The target was a non-specific serine/threonine protein kinase from Anopheles.

Target sequence: MLEFAERGNLATFIERRASDGAFLNQHTIMAKFGDIADGLIYLHFRNVIHRDLKPANVLICVDNRLKLADFGMSKIMHDDDLNRTIVGTPLYMAPEVARGKDYDYKSDVWALGIIFYELCMLEHPFIERFVQGRKKKFCVPQIAYNQRGFSPEMQILCDMMIQVDPKKRWTLENILKQQHVQQLLDRIK

Starting minibinder sequence: KKKKKKKKKKKKMMKKYMKIYLKLTKNLKKFIEEIGGNDDDDDKKISLFYLKNFVILYLQKLVKLSQ

Here is the predicted structure of the unmutated complex.
Amino acid sequence: MLEFAERGNLATFIERRASDGAFLNQHTIMAKFGDIADGLIYLHFRNVIHRDLKPANVLICVDNRLKLADFGMSKIMHDDDLNRTIVGTPLYMAPEVARGKDYDYKSDVWALGIIFYELCMLEHPFIERFVQGRKKKFCVPQIAYNQRGFSPEMQILCDMMIQVDPKKRWTLENILKQQHVQQLLDRIK
Amino acid sequence: KKKKKKKKKKKKMMKKYMKIYLKLTKNLKKFIEEIGGNDDDDDKKISLFYLKNFVILYLQKLVKLSQ
Repeated sequence: MLEFAERGNLATFIERRASDGAFLNQHTIMAKFGDIADGLIYLHFRNVIHRDLKPANVLICVDNRLKLADFGMSKIMHDDDLNRTIVGTPLYMAPEVARGKDYDYKSDVWALGIIFYELCMLEHPFIERFVQGRKKKFCVPQIAYNQRGFSPEMQILCDMMIQVDPKKRWTLENILKQQHVQQLLDRIK
Repeated sequence: KKKKKKKKKKKKMMKKYMKIYLKLTKNLKKFIEEIGGNDDDDDKKISLFYLKNFVILYLQKLVKLSQ
């Protein structure tokens, strides 16, 4: 019997939680974030950019661990492969990629940040801006960490990833080196 | 019964998604009218990109529920 059989994906999980108003606690969020980040850092250390990181590509295994989907695995890019458009809803695409720049490791970090926000708030960080018809400057929304009982370090982590300027956005390697991130992950005292 | 609860939940979800879809579509139309053609503003390009894709997302959610 194969142990990599999936029980669904993170998109369906988040949608179900949102429908029920059933927010996750910090420990659960960080356990899930850690699984995704571990998969992504493995790819980055092998010089692979995922390019299609989104909740639908995060599989839930029978042991409740999260794993990145294999169909998102990219070859080392060839020029011809760069012209493929993503089918579906590219709401996890980094702003620089949406403007026509090539994918980079930090483009994956943007998508990871959107997923992190969705784990915390059960909605996309920018949906309310567009429902309200807001025309003001494009900015990162706040996690309601006081109302959810999250530490303020959760907002710091979110801000490292959801940076419109890729120069200000952190690499995943540097994020995972931070003591406060390792403390959030329960990997150090 | 289980069937009746599921049908009621589906109806509520359809109503919610329709409300959001209509607001997003209205705001997309307004946004397109405001920027006209040939706008080189990167912030407007990014906003248009996300708004279009939110409209598509909620249309897809409505279609899925109607099946």

Nothing was measured in the laboratory; all structures and effects on binding were predicted by a model.

Following E34->I + S47->T + F49->L in round 1, the complex showed greatly impaired predicted binding relative to the starting binder, which remained the parent. Binder E34 had formed a salt bridge with target K135, S47 had touched target F130, and F49 had rested against target P90, M93 and A98. The variant could not be placed reliably, leaving the responsible mutation unidentified.

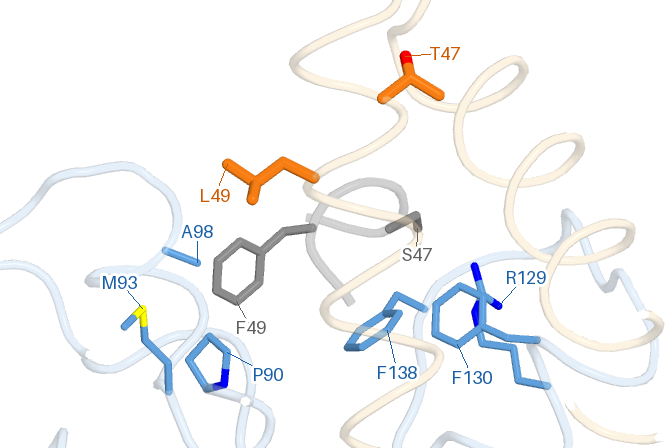
F49->L and S47->T overlaid on the parent's pose, with old side chains gray, new ones orange, and target residues including P90, M93 and F130 blue. Only one of the repeated predictions is pictured each time, with dashes for its possible hydrogen bonds; the text counts only contacts that most of the models share.

Round 2 evaluated N27->Y + S47->T + F49->H + L57->I. This binder was predicted to bind far more weakly than the parent. Binder N27 had hydrogen-bonded to the target backbone at F130 and V131, and L57 had contacted target L91. No dependable pose emerged, but tyrosine may have been too bulky to replace the small amide, or histidine too polar for position 49.

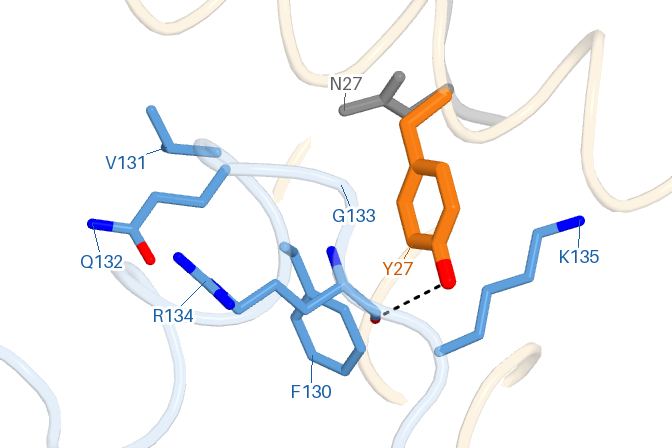
N27->Y beside target F130, V131 and G133.

Swapped into the parent in round 3, L24->V + E34->Y + S47->M + F54->Y severely impaired modelled binding. Binder L24 had covered target I127, F130 and V131, while F54 had nestled among target L91, H124, F126, I127 and F130. The new contacts were uncertain; shortening the leucine or adding a hydroxyl to the ring could have disturbed this largely nonpolar cluster.

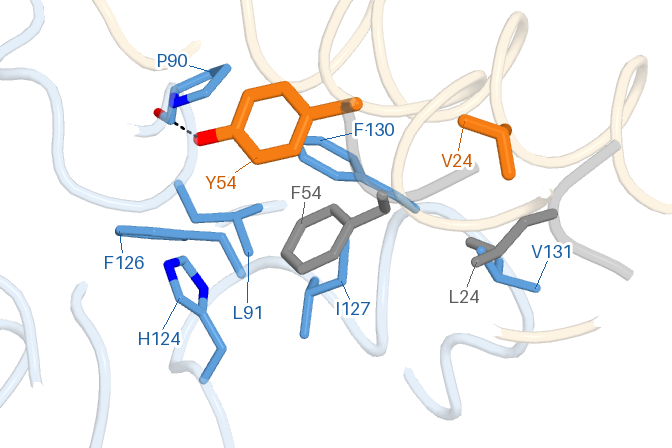
F54->Y and L24->V with target L91, H124, I127 and F130.

After Y50->I + L51->Q + L57->V in round 4, predicted binding fell sharply. Binder Y50 had lain against target L91, F130 and F138 and hydrogen-bonded to the backbone of target M93, while L51 had also met target F130. Although the variant's placement was unresolved, an isoleucine side chain cannot supply that bond, and glutamine probably suited the aromatic surface less well than leucine.

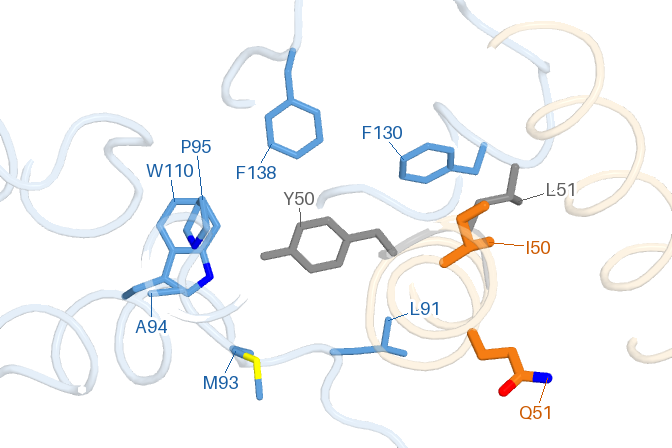
Y50->I and L51->Q on the parent's pose, near target M93, F130 and F138.

Round 5 tested Y17->F + N27->D + E34->D + L51->N, giving a binder expected to bind much more weakly than the parent. No credible complex was obtained. Binder Y17 lost the hydroxyl suited to its hydrogen bond with target E15, and aspartate at 27, unlike asparagine, could not donate hydrogen bonds to the target backbone. Either loss may have contributed.

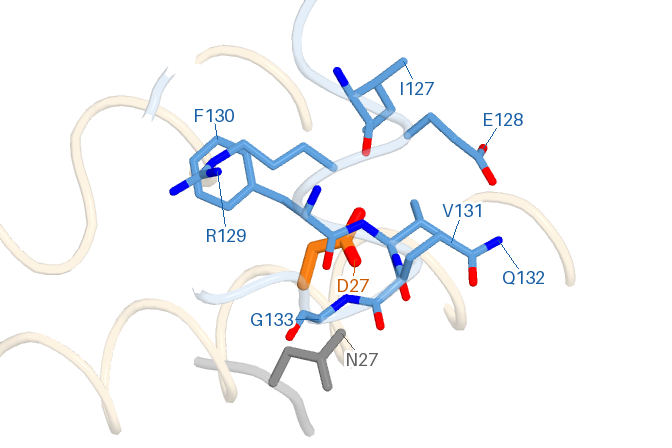
N27->D on the parent's pose, near target F130 and V131.

Introduced in round 6, K23->V + D42->V + L57->K + Y58->F greatly weakened computed binding. In the parent, K23 had touched target V131, D42 had paired with target R99, and Y58 had leaned on target I127. The variant had no trustworthy pose, but removing the salt bridge was one plausible cost.

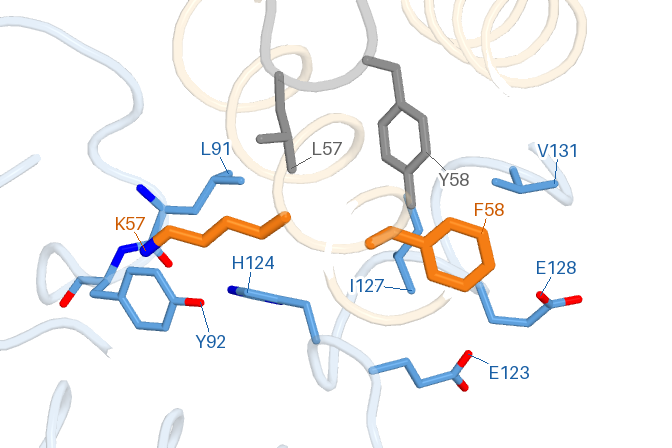
L57->K and Y58->F on the parent's pose, near target L91 and I127.

Following Y17->F + E34->F + D42->L in round 7, the complex showed much poorer predicted binding, and the starting design was again retained. These mutations stripped the binder of polar groups that had engaged target E15, K135 and R99, respectively. Nonpolar replacements presumably suited those charged partners badly, though their positions could not be established.

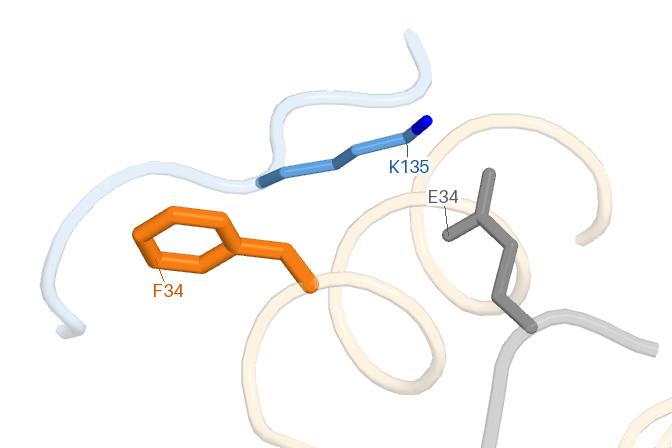
E34->F on the parent's pose, beside target K135.

Round 8 evaluated K9->Y + K45->E + I46->L + L57->D. This binder was predicted to bind more strongly and became the parent. Binder position 9 exchanged a salt bridge with target D20 for glancing contact with target E15, R16 and S19, and binder K12 gained a hydrogen bond to the backbone of target S19. Leucine at 46 kept contact with target P95 but traded R99 for F138, perhaps a better partner for a nonpolar side chain. Binder D57 still touched target L91, whereas Y50 and N53 no longer did, and position 45 had no persistent contact before or after. The gain could not be assigned to one mutation.

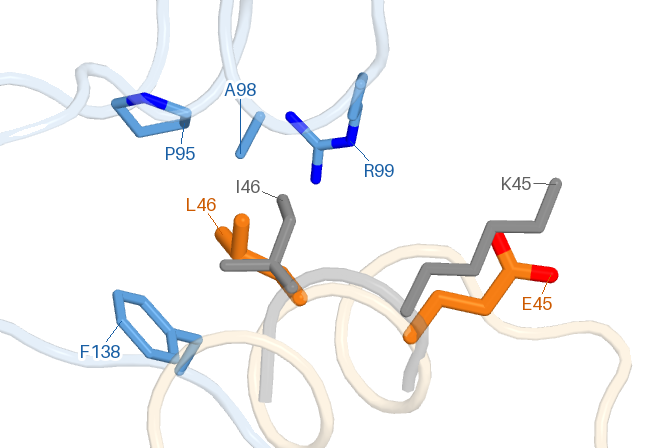
I46->L and K45->E with target P95, R99 and F138.

Swapped into the new parent in round 9, K16->R + D43->G + F49->V strongly impaired predicted binding. Binder K16 had only grazed target A18, as D43 had target R99 and F138. With no reliable structure, possible causes included glycine destabilizing the second helix and valine falling short of the patch that F49 had covered.

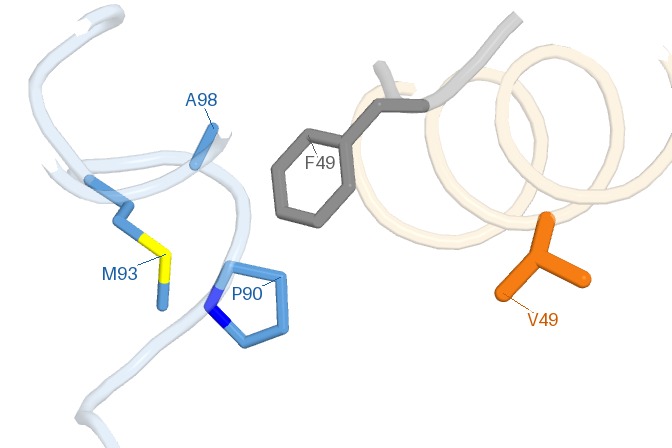
F49->V on the parent's pose, near target P90, M93 and A98.

After L51->I + N53->I + F54->K in round 10, modelled binding was far weaker. Binder L51 and N53 had contacted target F130 and P90, respectively. The variant's contacts were undetermined, but replacing binder F54 with lysine put a charge where a ring had fitted among hydrophobic residues, a likely penalty.

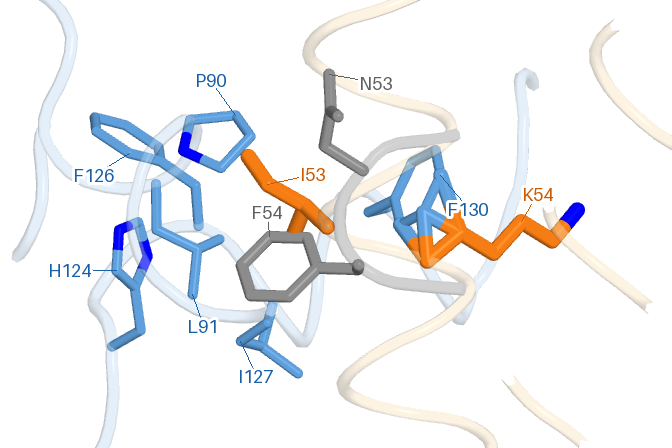
F54->K and N53->I with target P90, L91, F126 and F130.

Round 11 examined D43->E + K44->L + F49->S, which yielded much lower predicted affinity than the parent. Binder D43 had made only marginal contact, and K44 none that lasted. This suggested the loss of the F49 ring as a cause, although the mutation was not isolated and no firm pose supported the inference.

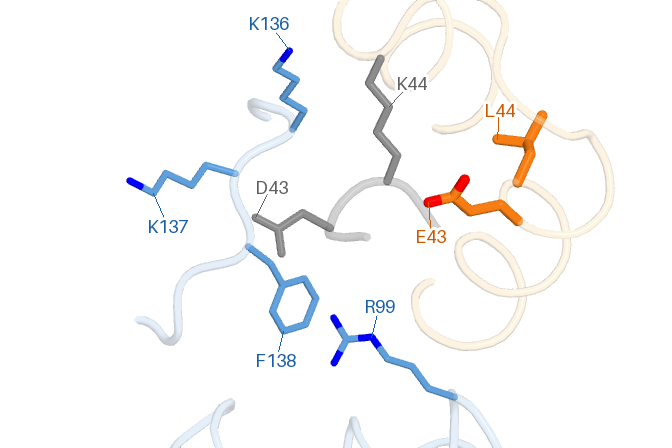
D43->E and K44->L on the parent's pose, near target R99 and F138.

Placed in the parent in round 12, K23->W + Y50->E + F54->Y sharply reduced expected binding. The complex was too uncertain to interpret. Glutamate was probably a poor substitute for the binder Y50 ring against target F130 and F138, and tyrosine at 54 again accompanied a large loss, as in round 3.

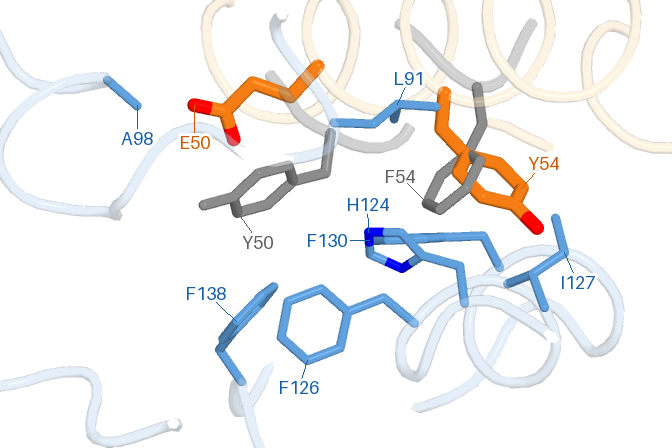
F54->Y and Y50->E on the parent's pose, near target L91, F130 and F138.

Following N38->D + L46->I + L51->F + D57->L in round 13, the complex showed impaired predicted binding. Of the restored starting residues, I46 added target R99 to P95 and F138, and L57 added target T89 to L91. Binder F51 stayed against target F130, and loop position 38 remained without steady contact. Elsewhere, binder N27, E34 and N53 gained packing against target G133, K135 and L91, respectively. However, binder S47 lost a hydrogen bond to target R129, and Y58 lost contact with target I127. These losses may have outweighed the added packing, but the contacts gave no clear explanation.

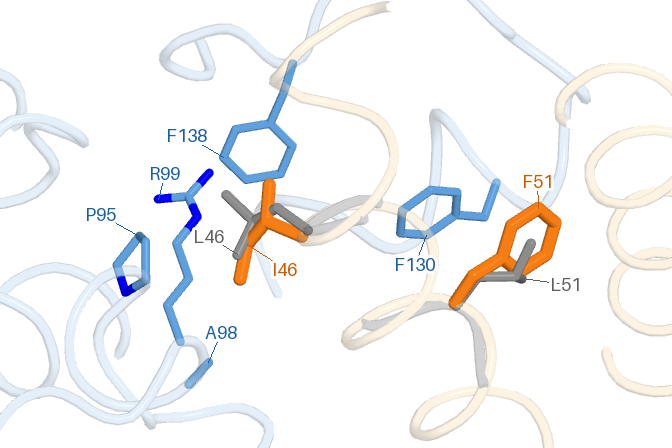
L46->I and L51->F with target P95, R99, F130 and F138.

Round 14 evaluated D43->A + F49->M + Y58->H. This binder was computed to bind far more weakly than the parent. Its placement was unreliable, but flexible methionine may have covered target P90 and M93 less well than a flat ring, and histidine offered less nonpolar surface to target I127.

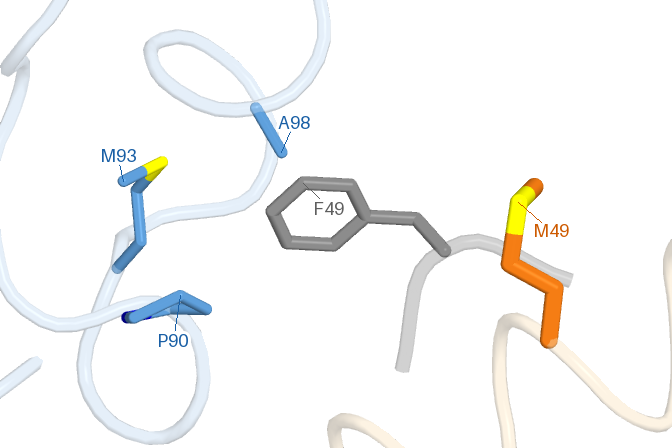
F49->M on the parent's pose, near target P90, M93 and A98.

Introduced in round 15, K12->V + K16->V + L24->W + D57->L greatly impaired predicted binding. Valine lacked the polar side chain with which binder K12 could hydrogen-bond to target S19, and tryptophan may have overfilled the space L24 had occupied against target I127, F130 and V131. No convincing pose was available to check either explanation.

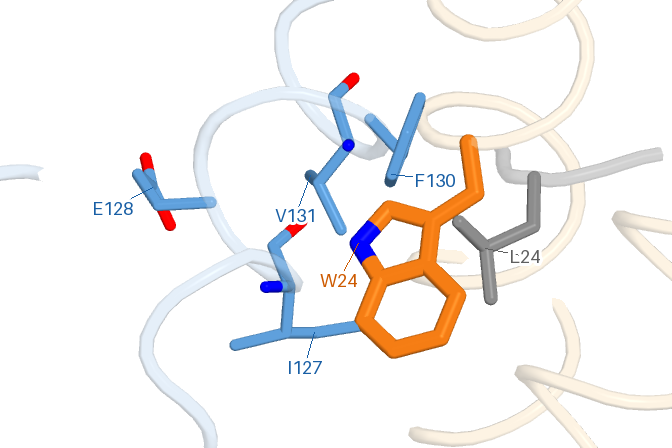
L24->W on the parent's pose, near target I127, F130 and V131.

After S47->N + F49->Y + Y58->I in round 16, modelled binding dropped steeply, and the round 8 design remained the parent. The new geometry was unresolved. Asparagine may have disrupted the hydrogen bond between binder S47 and target R129, a hydroxyl may have crowded position 49, or the shorter I58 may have missed target I127.

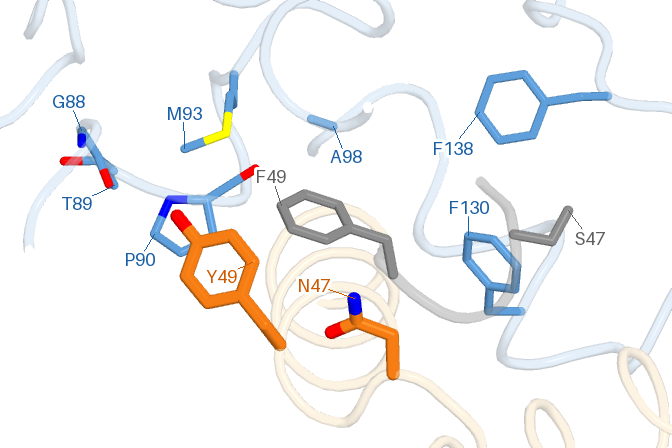
F49->Y and S47->N on the parent's pose, near target P90, M93 and F130.

Round 17 tested K6->E + I32->K + S47->D. This binder was predicted to bind more strongly than the parent and replaced it. Where binder S47 had hydrogen-bonded to target R129, D47 formed salt bridges with R129 and R134 while lying against F130 and R134. Binder position 6, previously without a stable partner, gained a salt bridge to target R16. Position 32 still made no steady contact, and binder M13 lost its packing against target S19. Matching acids to the target's arginines probably explained the gain, although neither acid was tested alone.

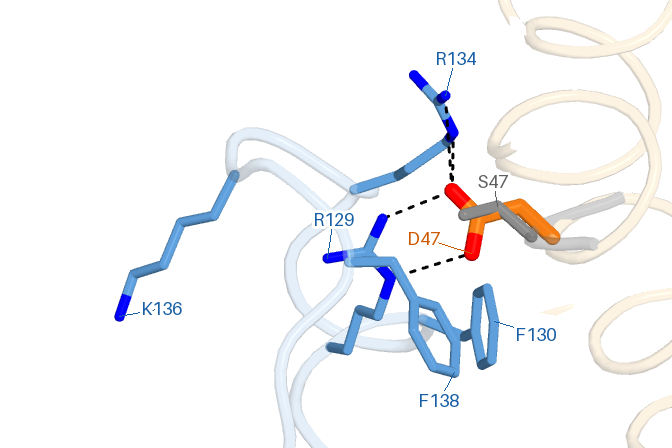
S47->D with target R129, F130 and R134.

The round 17 design was the best overall, with a confidently modelled interface and far better predicted binding than the start. It carried K6->E + K9->Y + I32->K + K45->E + I46->L + S47->D + L57->D.

Final sequence: KKKKKEKKYKKKMMKKYMKIYLKLTKNLKKFKEEIGGNDDDDDKELDLFYLKNFVIDYLQKLVKLSQ

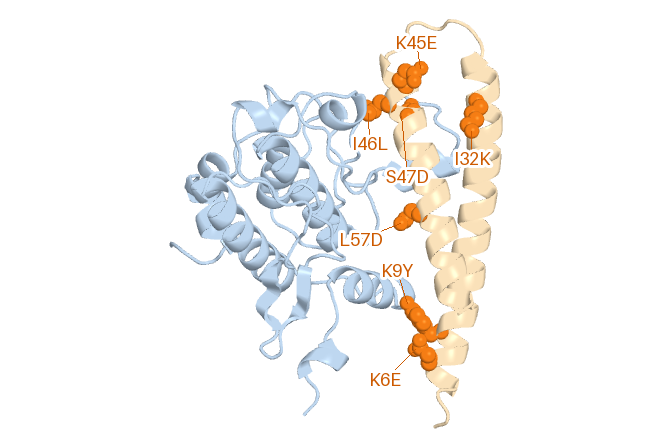
The final complex, with the target pale blue, the binder pale orange, and side chains differing from the start as orange spheres.

Overall, the predictions favored a hydrophobic center with polar partners around it. On the binder, aliphatic L24 and L51 and aromatic Y50 and F54 surrounded target F130, with Y58 against target I127. Binder F49 covered target P90, M93 and A98, and L46 met target P95, R99 and F138. Hydrogen-bonding side chains at binder 12, 27 and 50 reached the target backbone, while tyrosines at 9 and 17 engaged target E15. Acids suited the target's arginines, with binder E6 paired to R16, D41 to R134, D43 to R99, and D47 to R129 and R134.

The predictions disfavored variants that replaced binder F49, Y50 or F54, resized L24, made L51 polar, altered N27, or exchanged salt-bridging acids for nonpolar residues. Because mutations always came in groups, these cautions applied to combinations, and the cost of each single change remained an inference.